Side-chain edits at the interface between a nanobody and ThiS

The target was the thiamine biosynthesis protein ThiS: MELIVNGKTRTVADDATITRLLEELQINPLRVAVQLNERIIKRELHESTLLQAGDTLEIITFMAGGSS

The starting nanobody had the sequence: QVQLVESGGGLVQAGGSLRLSCAASGFTSSILLMAWFRRAPGKEREFVAAIFWSAGTTYYADSVKGRFTISRDHAKNTVSLQMNSLRPEDTAVYYCAAVRKGTFADVLNGDFDYWGQGTRVTVSA

Structure prediction before any mutation:
């Protein structure tokens, strides 16, 4: 199925969850906020939230990935 | 494309309150999230608070949680920071910032698309 992720079309498996998408993007799931269709999805719901064709996601890093 | 103008800074005694405002203009429909940062003299810029423009979800630095409240007003295209129980260590220049939709932003590193010029807050003992 096709999604829009941070303004770009991306093809994922038809049964993908938010967690699966983050894995495919190689994003640390503990460091992001995810907005799905104008709603923030809490991290504890990422594994149980199924994505649908045409879903729009905005993924941002919200916690510092490494301070120095 | 988007312009941010802060207001509301000034001098206040410890224990007092101050409300900052940030007016956004231009292509504001592209905004995903707005935030406040601050920079104290001799220190690095630090994250203060953020709000998702559409969803309304808020985030706060531990140092301000329970004392500061971020809010947004879609009708006025503004984000506000209500600062209560102010302490001398809150003294800083406060900056408004915005992130566009479609960007993989690192919020805590200050990877924001738009920044205001800052408004000075001084908290006297």
């Amino acid at each position: 199925m096709e999604l829009i992720v941070n303004g770009k079309t991306r093809t994922v498996a038809d049964d993908a969850t938010i967690t699966r998408l983050l894995e495919e993007l190689q994003i640390n799931p503990l460091r992001v906020a995810v907005q799905l269709n104008e709603r923030i999805i809490k991290r504890e719901l990422h594994e149980s939230t199924l994505l649908q064709a045409g879903d729009t996601l905005e993924i941002i890093t919200f916690m510092a990935g490494g301070s120095s | 494309q988007v312009q941010l103008v802060e207001s509301g800074g000034g001098l206040v005694q410890a224990g007092g309150s101050l409300r900052l405002s940030c007016a956004a203009s231009g292509f504001t429909s592209s905004i995903l999230l707005m935030a406040w940062f601050r920079r104290a003299p001799g220190k690095e810029r630090e994250f203060v608070a953020a709000i998702f423009w559409s969803a309304g979800t808020t985030y706060y630095a531990d140092s301000v949680k329970g004392r500061f409240t971020i809010s947004r007003d879609h009708a006025k295209n503004t984000v506000s920071l209500q600062m209560n129980s102010l302490r001398p260590e809150d003294t800083a220049v406060y900056y408004c910032a915005a992130v566009r939709k479609g960007t993989f932003a690192d919020v805590l590193n200050g990877d924001f698309d738009y920044w205001g010029q800052g408004t000075r807050v001084t908290v006297s003992a």

The site centred on the target strand running from E58 to T61 and the residues just beyond it, F62, M63 and A64, with target N6, I27, A33, E38 and I40 also taking part. The nanobody's CDR3 lay along this strand, where G102 made a backbone hydrogen bond to target E58, and A105 and V107 paired their main chain with that of target T61. CDR1 and CDR2 covered much of the neighbouring hydrophobic surface.

Numbering is sequential along each chain rather than by an antibody scheme, and residues belong to the nanobody unless assigned to the target. Each mutant was made from the template, the best design up to that point. All structures and outcomes were predicted by computation, and none was tested in the laboratory.

Mutant 1, T57W/T103Y/V107S, was a poorer predicted binder than the starting design. T57 had rested against target I40, T103 had made a backbone hydrogen bond to target N6, and V107 had covered target I60 and F62. The mutant could not be placed reliably, so crowding by the new rings and loss of the valine's hydrophobic contact were only possible explanations.

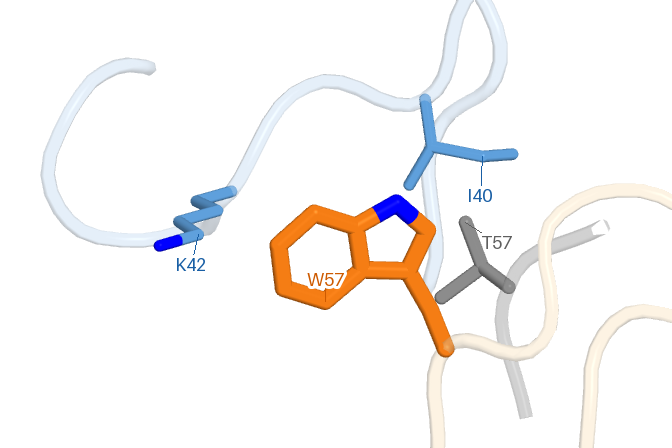
T57W beside target I40 and K42, with the old side chain in gray, the new one in orange and target residues in blue. Dashes in these pictures mark polar contacts in a single prediction; the discussion ignores those that don't recur across predictions.

In mutant 2, T103V/F104M/F112L/D113N, the modelled interface improved. V103 gave up the hydrogen bond to target N6 and only grazed the surface. Where F104 had touched target N6 and I27, M104 lay against target I27 and I59, an aliphatic pair that may suit a flexible, nonpolar side chain. S54 and A55 gained packing against target E38 and R39, respectively, while positions 112 and 113 had no persistent contact before or after. No single edit could be credited, and all four passed into the new template.

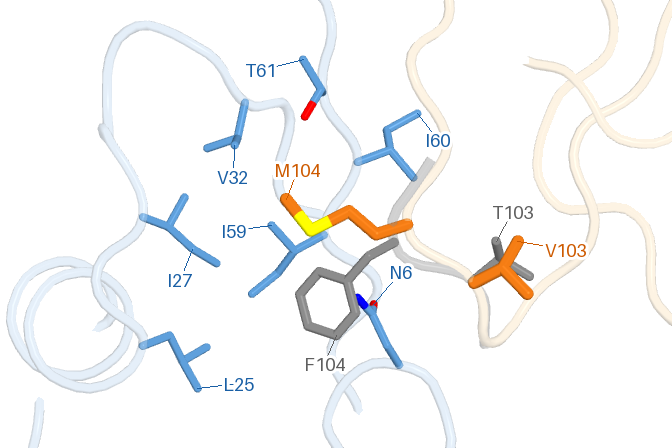
F104M and T103V among target residues including N6, I27, I59 and I60.

Mutant 3, S54N/G102N/L108P, left computed binding essentially unchanged. The hydrogen bonds from S54 to target E38 and from G102 to target E58 disappeared, and the nanobody shifted. Position 108 left target F62, M63 and A64 for a backbone hydrogen bond to target N6. New contacts, including L33 with target I60 and Y59 with target A33, may have offset the losses. The template was retained.

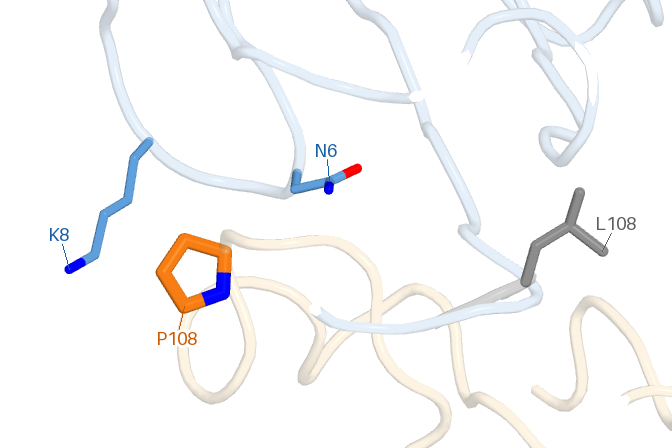
L108P near target N6 and K8, with the old binder superimposed on the new pose.

With mutant 4, S54H/D106I/V107Y, computed binding went down sharply. The edits replaced the serine bonded to target E38 and two residues lying on target T61, and no dependable complex emerged. Tyrosine may have been too large for position 107, where main-chain pairing held the loop close to the target.

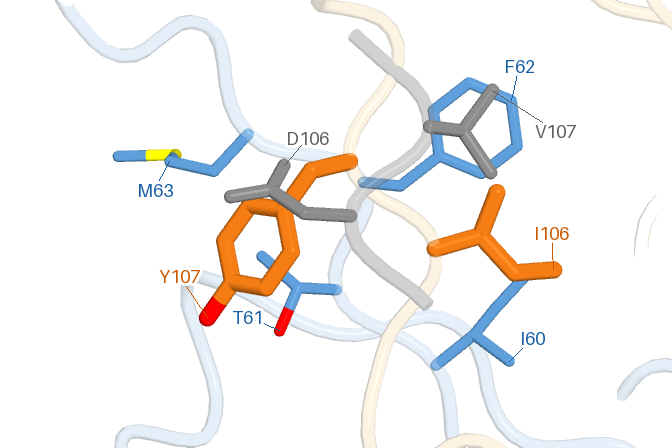
V107Y and D106I overlaid on the earlier pose, beside target I60, T61, F62 and M63.

Mutant 5, V103T/M104Y/L108D, was a far better predicted binder. Restoring T103 brought back the backbone hydrogen bond to target N6, and Y104 leaned on that asparagine instead of target I27 and I59. D108 kept the leucine's contacts with target F62 and M63 and added a hydrogen bond to the backbone of target M63, a role well suited to a short carboxylate. Y59 now reached target A64 and G65, bonding to the latter's backbone. These polar contacts plausibly outweighed the packing that CDR2 lost at target A33, R39 and I40. The three edits were carried forward together as the template.

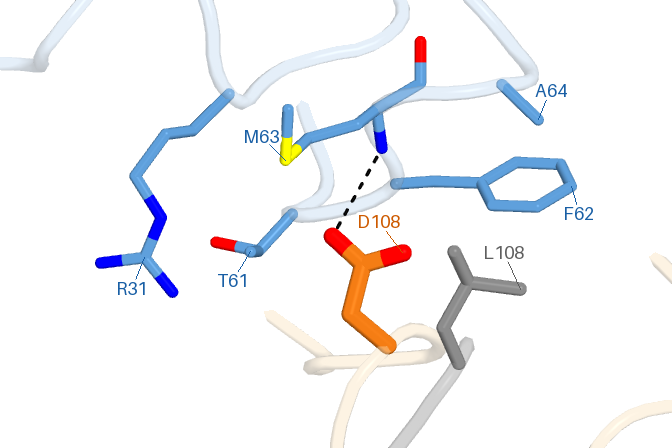
L108D beside target R31, F62, M63 and A64.

In mutant 6, K101R/T103K/V107I/D108F, the modelled interface deteriorated greatly. R101 traded packing on target E58 for a salt bridge with target E38, and I107 kept the main-chain pairing while adding contact with target I60. However, K103 lost the bond to target N6, F108 touched target M63 without bonding to it, and Y59 released target A64 and G65. The salt bridge and extra packing apparently did not compensate for these hydrogen bonds.

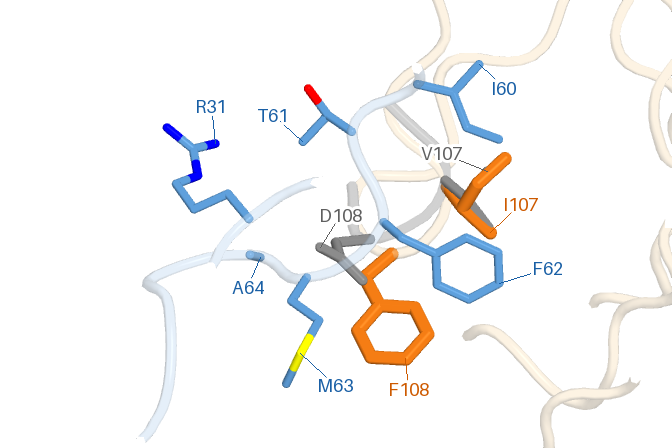
D108F and V107I with target residues including I60, T61, F62 and M63.

Computed binding fell steeply in mutant 7, T103I/Y104E/D108W. I103 lost its hold on target N6, which E104 only brushed. W108 spread over target M63, A64 and G65 without the aspartate's hydrogen bond, and Y59 lost its contacts with the last two. The indole may have occupied the surface that Y59 had used.

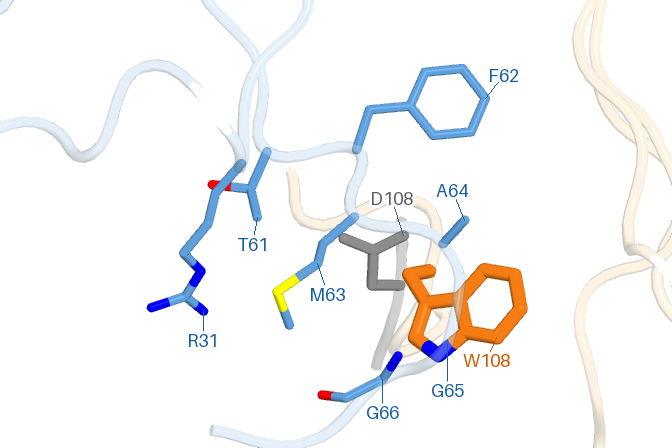
D108W near target R31 and the target stretch from T61 to G66.

Mutant 8, A55L/G102F/D106Y, was a much poorer predicted binder. The three original residues had sat against target I40, E58 and T61, respectively, and each was replaced by something larger. The new arrangement was uncertain, but steric crowding was a reasonable inference, especially where glycine had allowed the backbone a close approach.

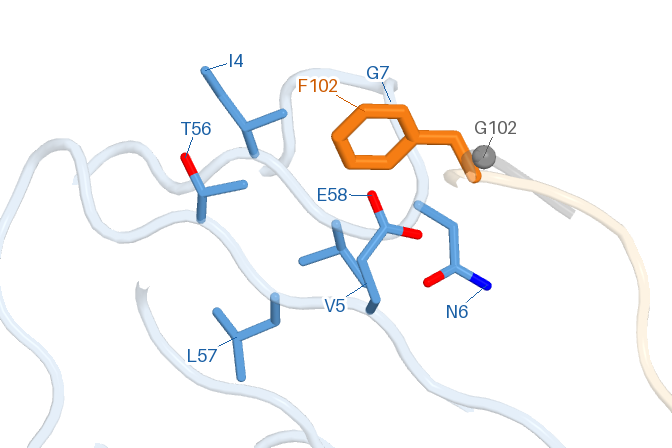
G102F overlaid on the earlier pose, near target V5, N6, G7 and E58.

For mutant 9, T57P/T103F/D106N, the modelled interface deteriorated markedly. T57 had only skimmed target I40, whereas T103 had bonded to target N6 and D106 had rested on target T61. No trustworthy geometry was obtained. Proline may have distorted CDR2, or the added bulk and lost charge may have unsettled CDR3.

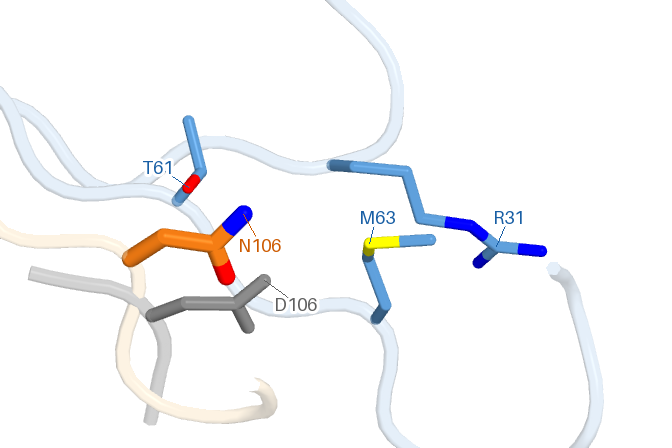
D106N beside target R31, T61 and M63.

Mutant 10, F52H/S54T/Y104T/D108T, lowered computed binding substantially. F52 had spanned target I40, I60 and F62, a nonpolar patch probably less suited to histidine. The other edits altered the partners of target E38, N6 and M63. Without a settled binding mode, their effects could not be separated.

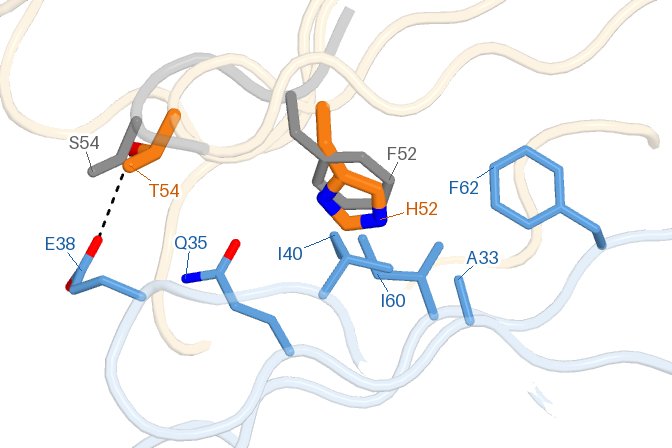
F52H and S54T with target residues including E38, I40, I60 and F62.

Mutant 11, T57S/K101R/Y104I, was about as good a predicted binder as the template. S57 remained marginal to target I40, and R101 added a salt bridge to target E38 while staying on target E58. I104 made only slight contact with target N6, and T103 lost its hydrogen bond there. Gain and loss may have cancelled, which suggested that this bond was dispensable. The edits were not kept.

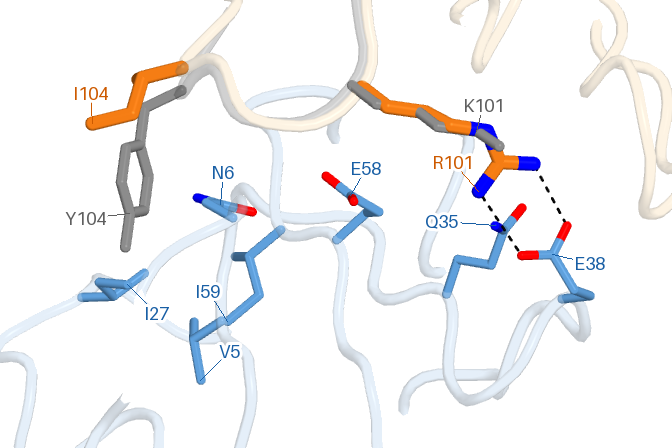
K101R and Y104I with target residues including N6, I27, E38 and E58.

In mutant 12, F52Y/Y59S/V99M/Y104W, computed binding dropped heavily, and the nanobody's position became uncertain. Serine was probably too short to replace Y59 across target F62, A64 and G65. The other edits added a hydroxyl at the hydrophobic patch under F52 and enlarged side chains beside target I60 and N6.

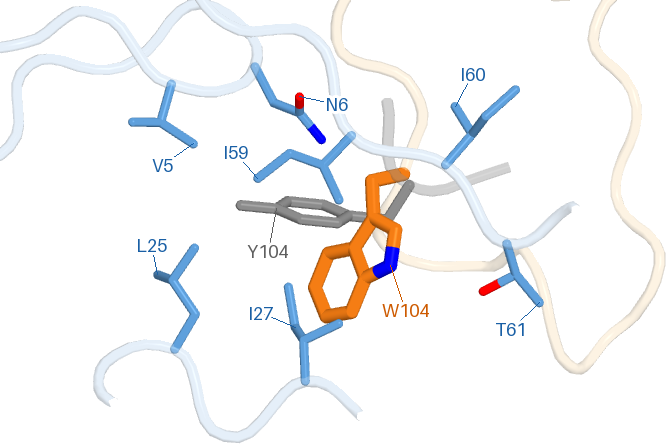
Y104W overlaid on the earlier pose, near target N6, L25, I27 and I59.

Mutant 13, T103V/Y104I/D108N/G110D, proved a far poorer predicted binder. It changed both partners of target N6, neutralised the aspartate bonded to target M63, and replaced a glycine that had no lasting target contact. The new contacts could not be established, although a weaker hydrogen-bond acceptor at 108 or a less flexible loop might have contributed.

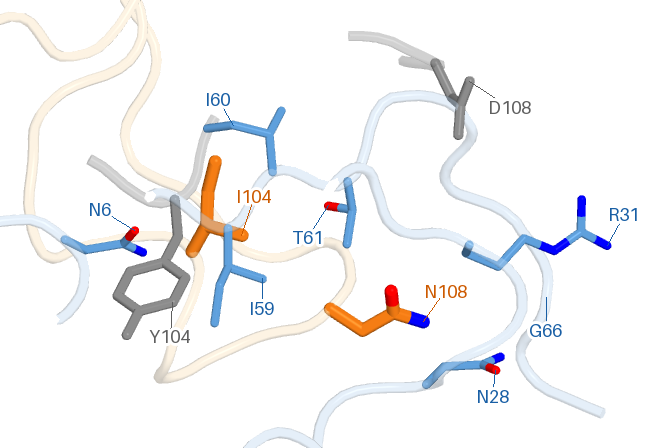
Y104I and D108N with target residues including N6, R31, I59 and T61.

With mutant 14, K101R/Y104I/A105T/D108V, the modelled interface deteriorated severely, leaving no reliable placement. The first two edits had been tolerated in mutant 11, so suspicion fell on the others. Threonine added a branched side chain where A105 had paired with target T61, and a valine side chain could not reproduce the bond from D108 to target M63.

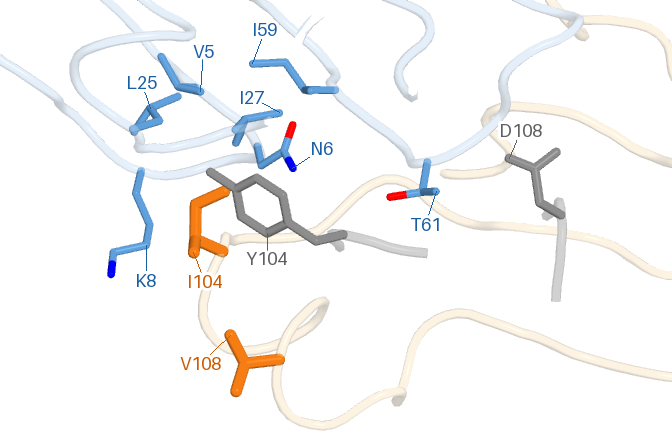
Y104I and D108V overlaid on the earlier pose, with target residues including N6, I27, I59 and T61.

Mutant 15, T57N/G102R/D106F/D108E, sent computed binding far down. Large side chains replaced G102 and D106 beside target E58 and T61, and glutamate lengthened the acidic side chain that had bonded to target M63. Retaining the charge at 108 was not enough in this combination, but the complex was too poorly defined to show why.

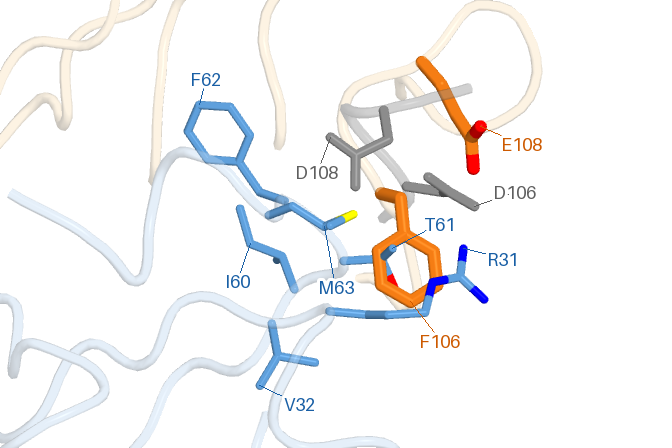
D108E and D106F overlaid on the earlier pose, near target R31, T61, F62 and M63.

Mutant 16, A55S/T103G/Y104I/D108N, was predicted to be a much poorer binder. It put a polar residue where A55 had met target I40, altered both residues facing target N6, and again removed the charge beside target M63. No clear pose resulted. The resemblance to mutant 13 was consistent with a preference for aspartate at 108, without isolating it.

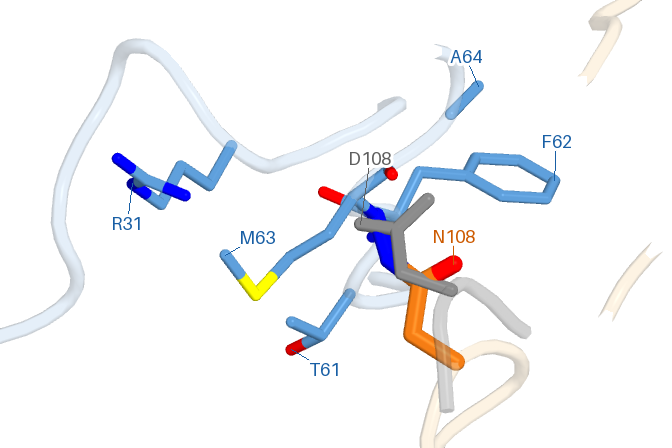
D108N beside target R31, F62, M63 and A64.

In mutant 17, A50L/V107Y/N109W, the modelled interface deteriorated by a wide margin. A50 and V107 had both lain against target F62, and N109 had lightly touched target R31. All three grew, possibly leaving too little room for the target's phenyl ring, though no credible structure was available to confirm this.

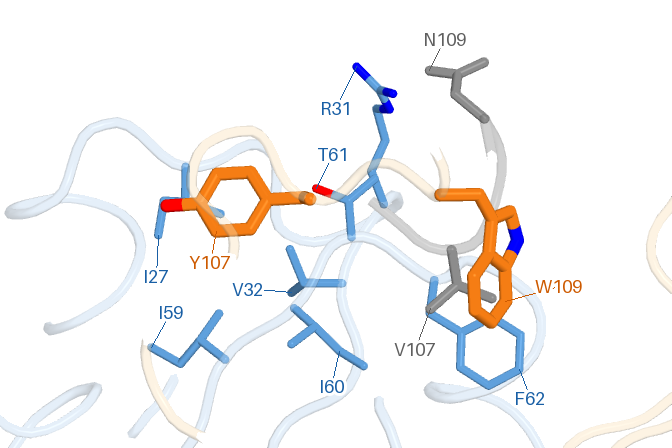
V107Y and N109W overlaid on the earlier pose, near target R31, I60, T61 and F62.

For mutant 18, L32I/L33Q/D106G, computed binding went down greatly. L32 had covered target E58 and I60, L33 had touched target F62, and D106 had lain on target T61. Their replacements could not be positioned with confidence. A polar amide beside the phenyl ring and a loosened CDR3 were both plausible causes.

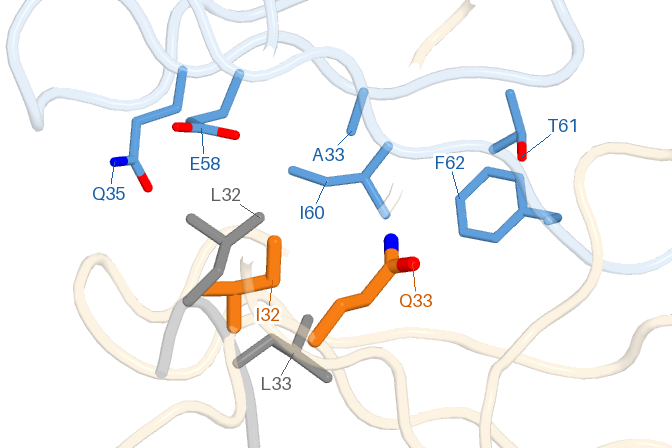
L33Q and L32I with target residues including E58, I60 and F62.

The best design overall was mutant 5, which differed from the start by F104Y/L108D/F112L/D113N. It was a far better predicted binder than the starting nanobody, and its interface was modelled with moderate confidence.

Its sequence was: QVQLVESGGGLVQAGGSLRLSCAASGFTSSILLMAWFRRAPGKEREFVAAIFWSAGTTYYADSVKGRFTISRDHAKNTVSLQMNSLRPEDTAVYYCAAVRKGTYADVDNGDLNYWGQGTRVTVSA

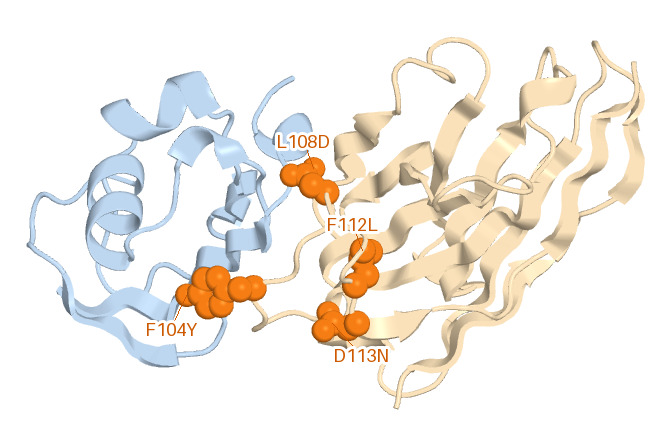
The final complex, with the target in pale blue, the nanobody in pale orange and the side chains that differ from the start as orange spheres.

Taken together, the predictions favored a compact CDR3 lying along the target strand, with G102 at target E58 and A105, D106 and V107 at target T61. Around target I40, I60 and F62, they favored the nonpolar cover of L32, L33, F47, A50, F52 and A55. Beyond the strand, they favored hydrogen bonds to the target's backbone, from a short acidic residue at 108 to target M63 and from tyrosine at 59 to target G65. T103 and Y104 engaged target N6 in the best design, although isoleucine at 104 was tolerated alongside arginine at 101 and serine at 57. Because edits always came in groups, these preferences remained inferences. The combinations to avoid were those that put bulky rings at 102, 103, 106 or 107, made the hydrophobic cover more polar, or replaced Y59, D106 or D108.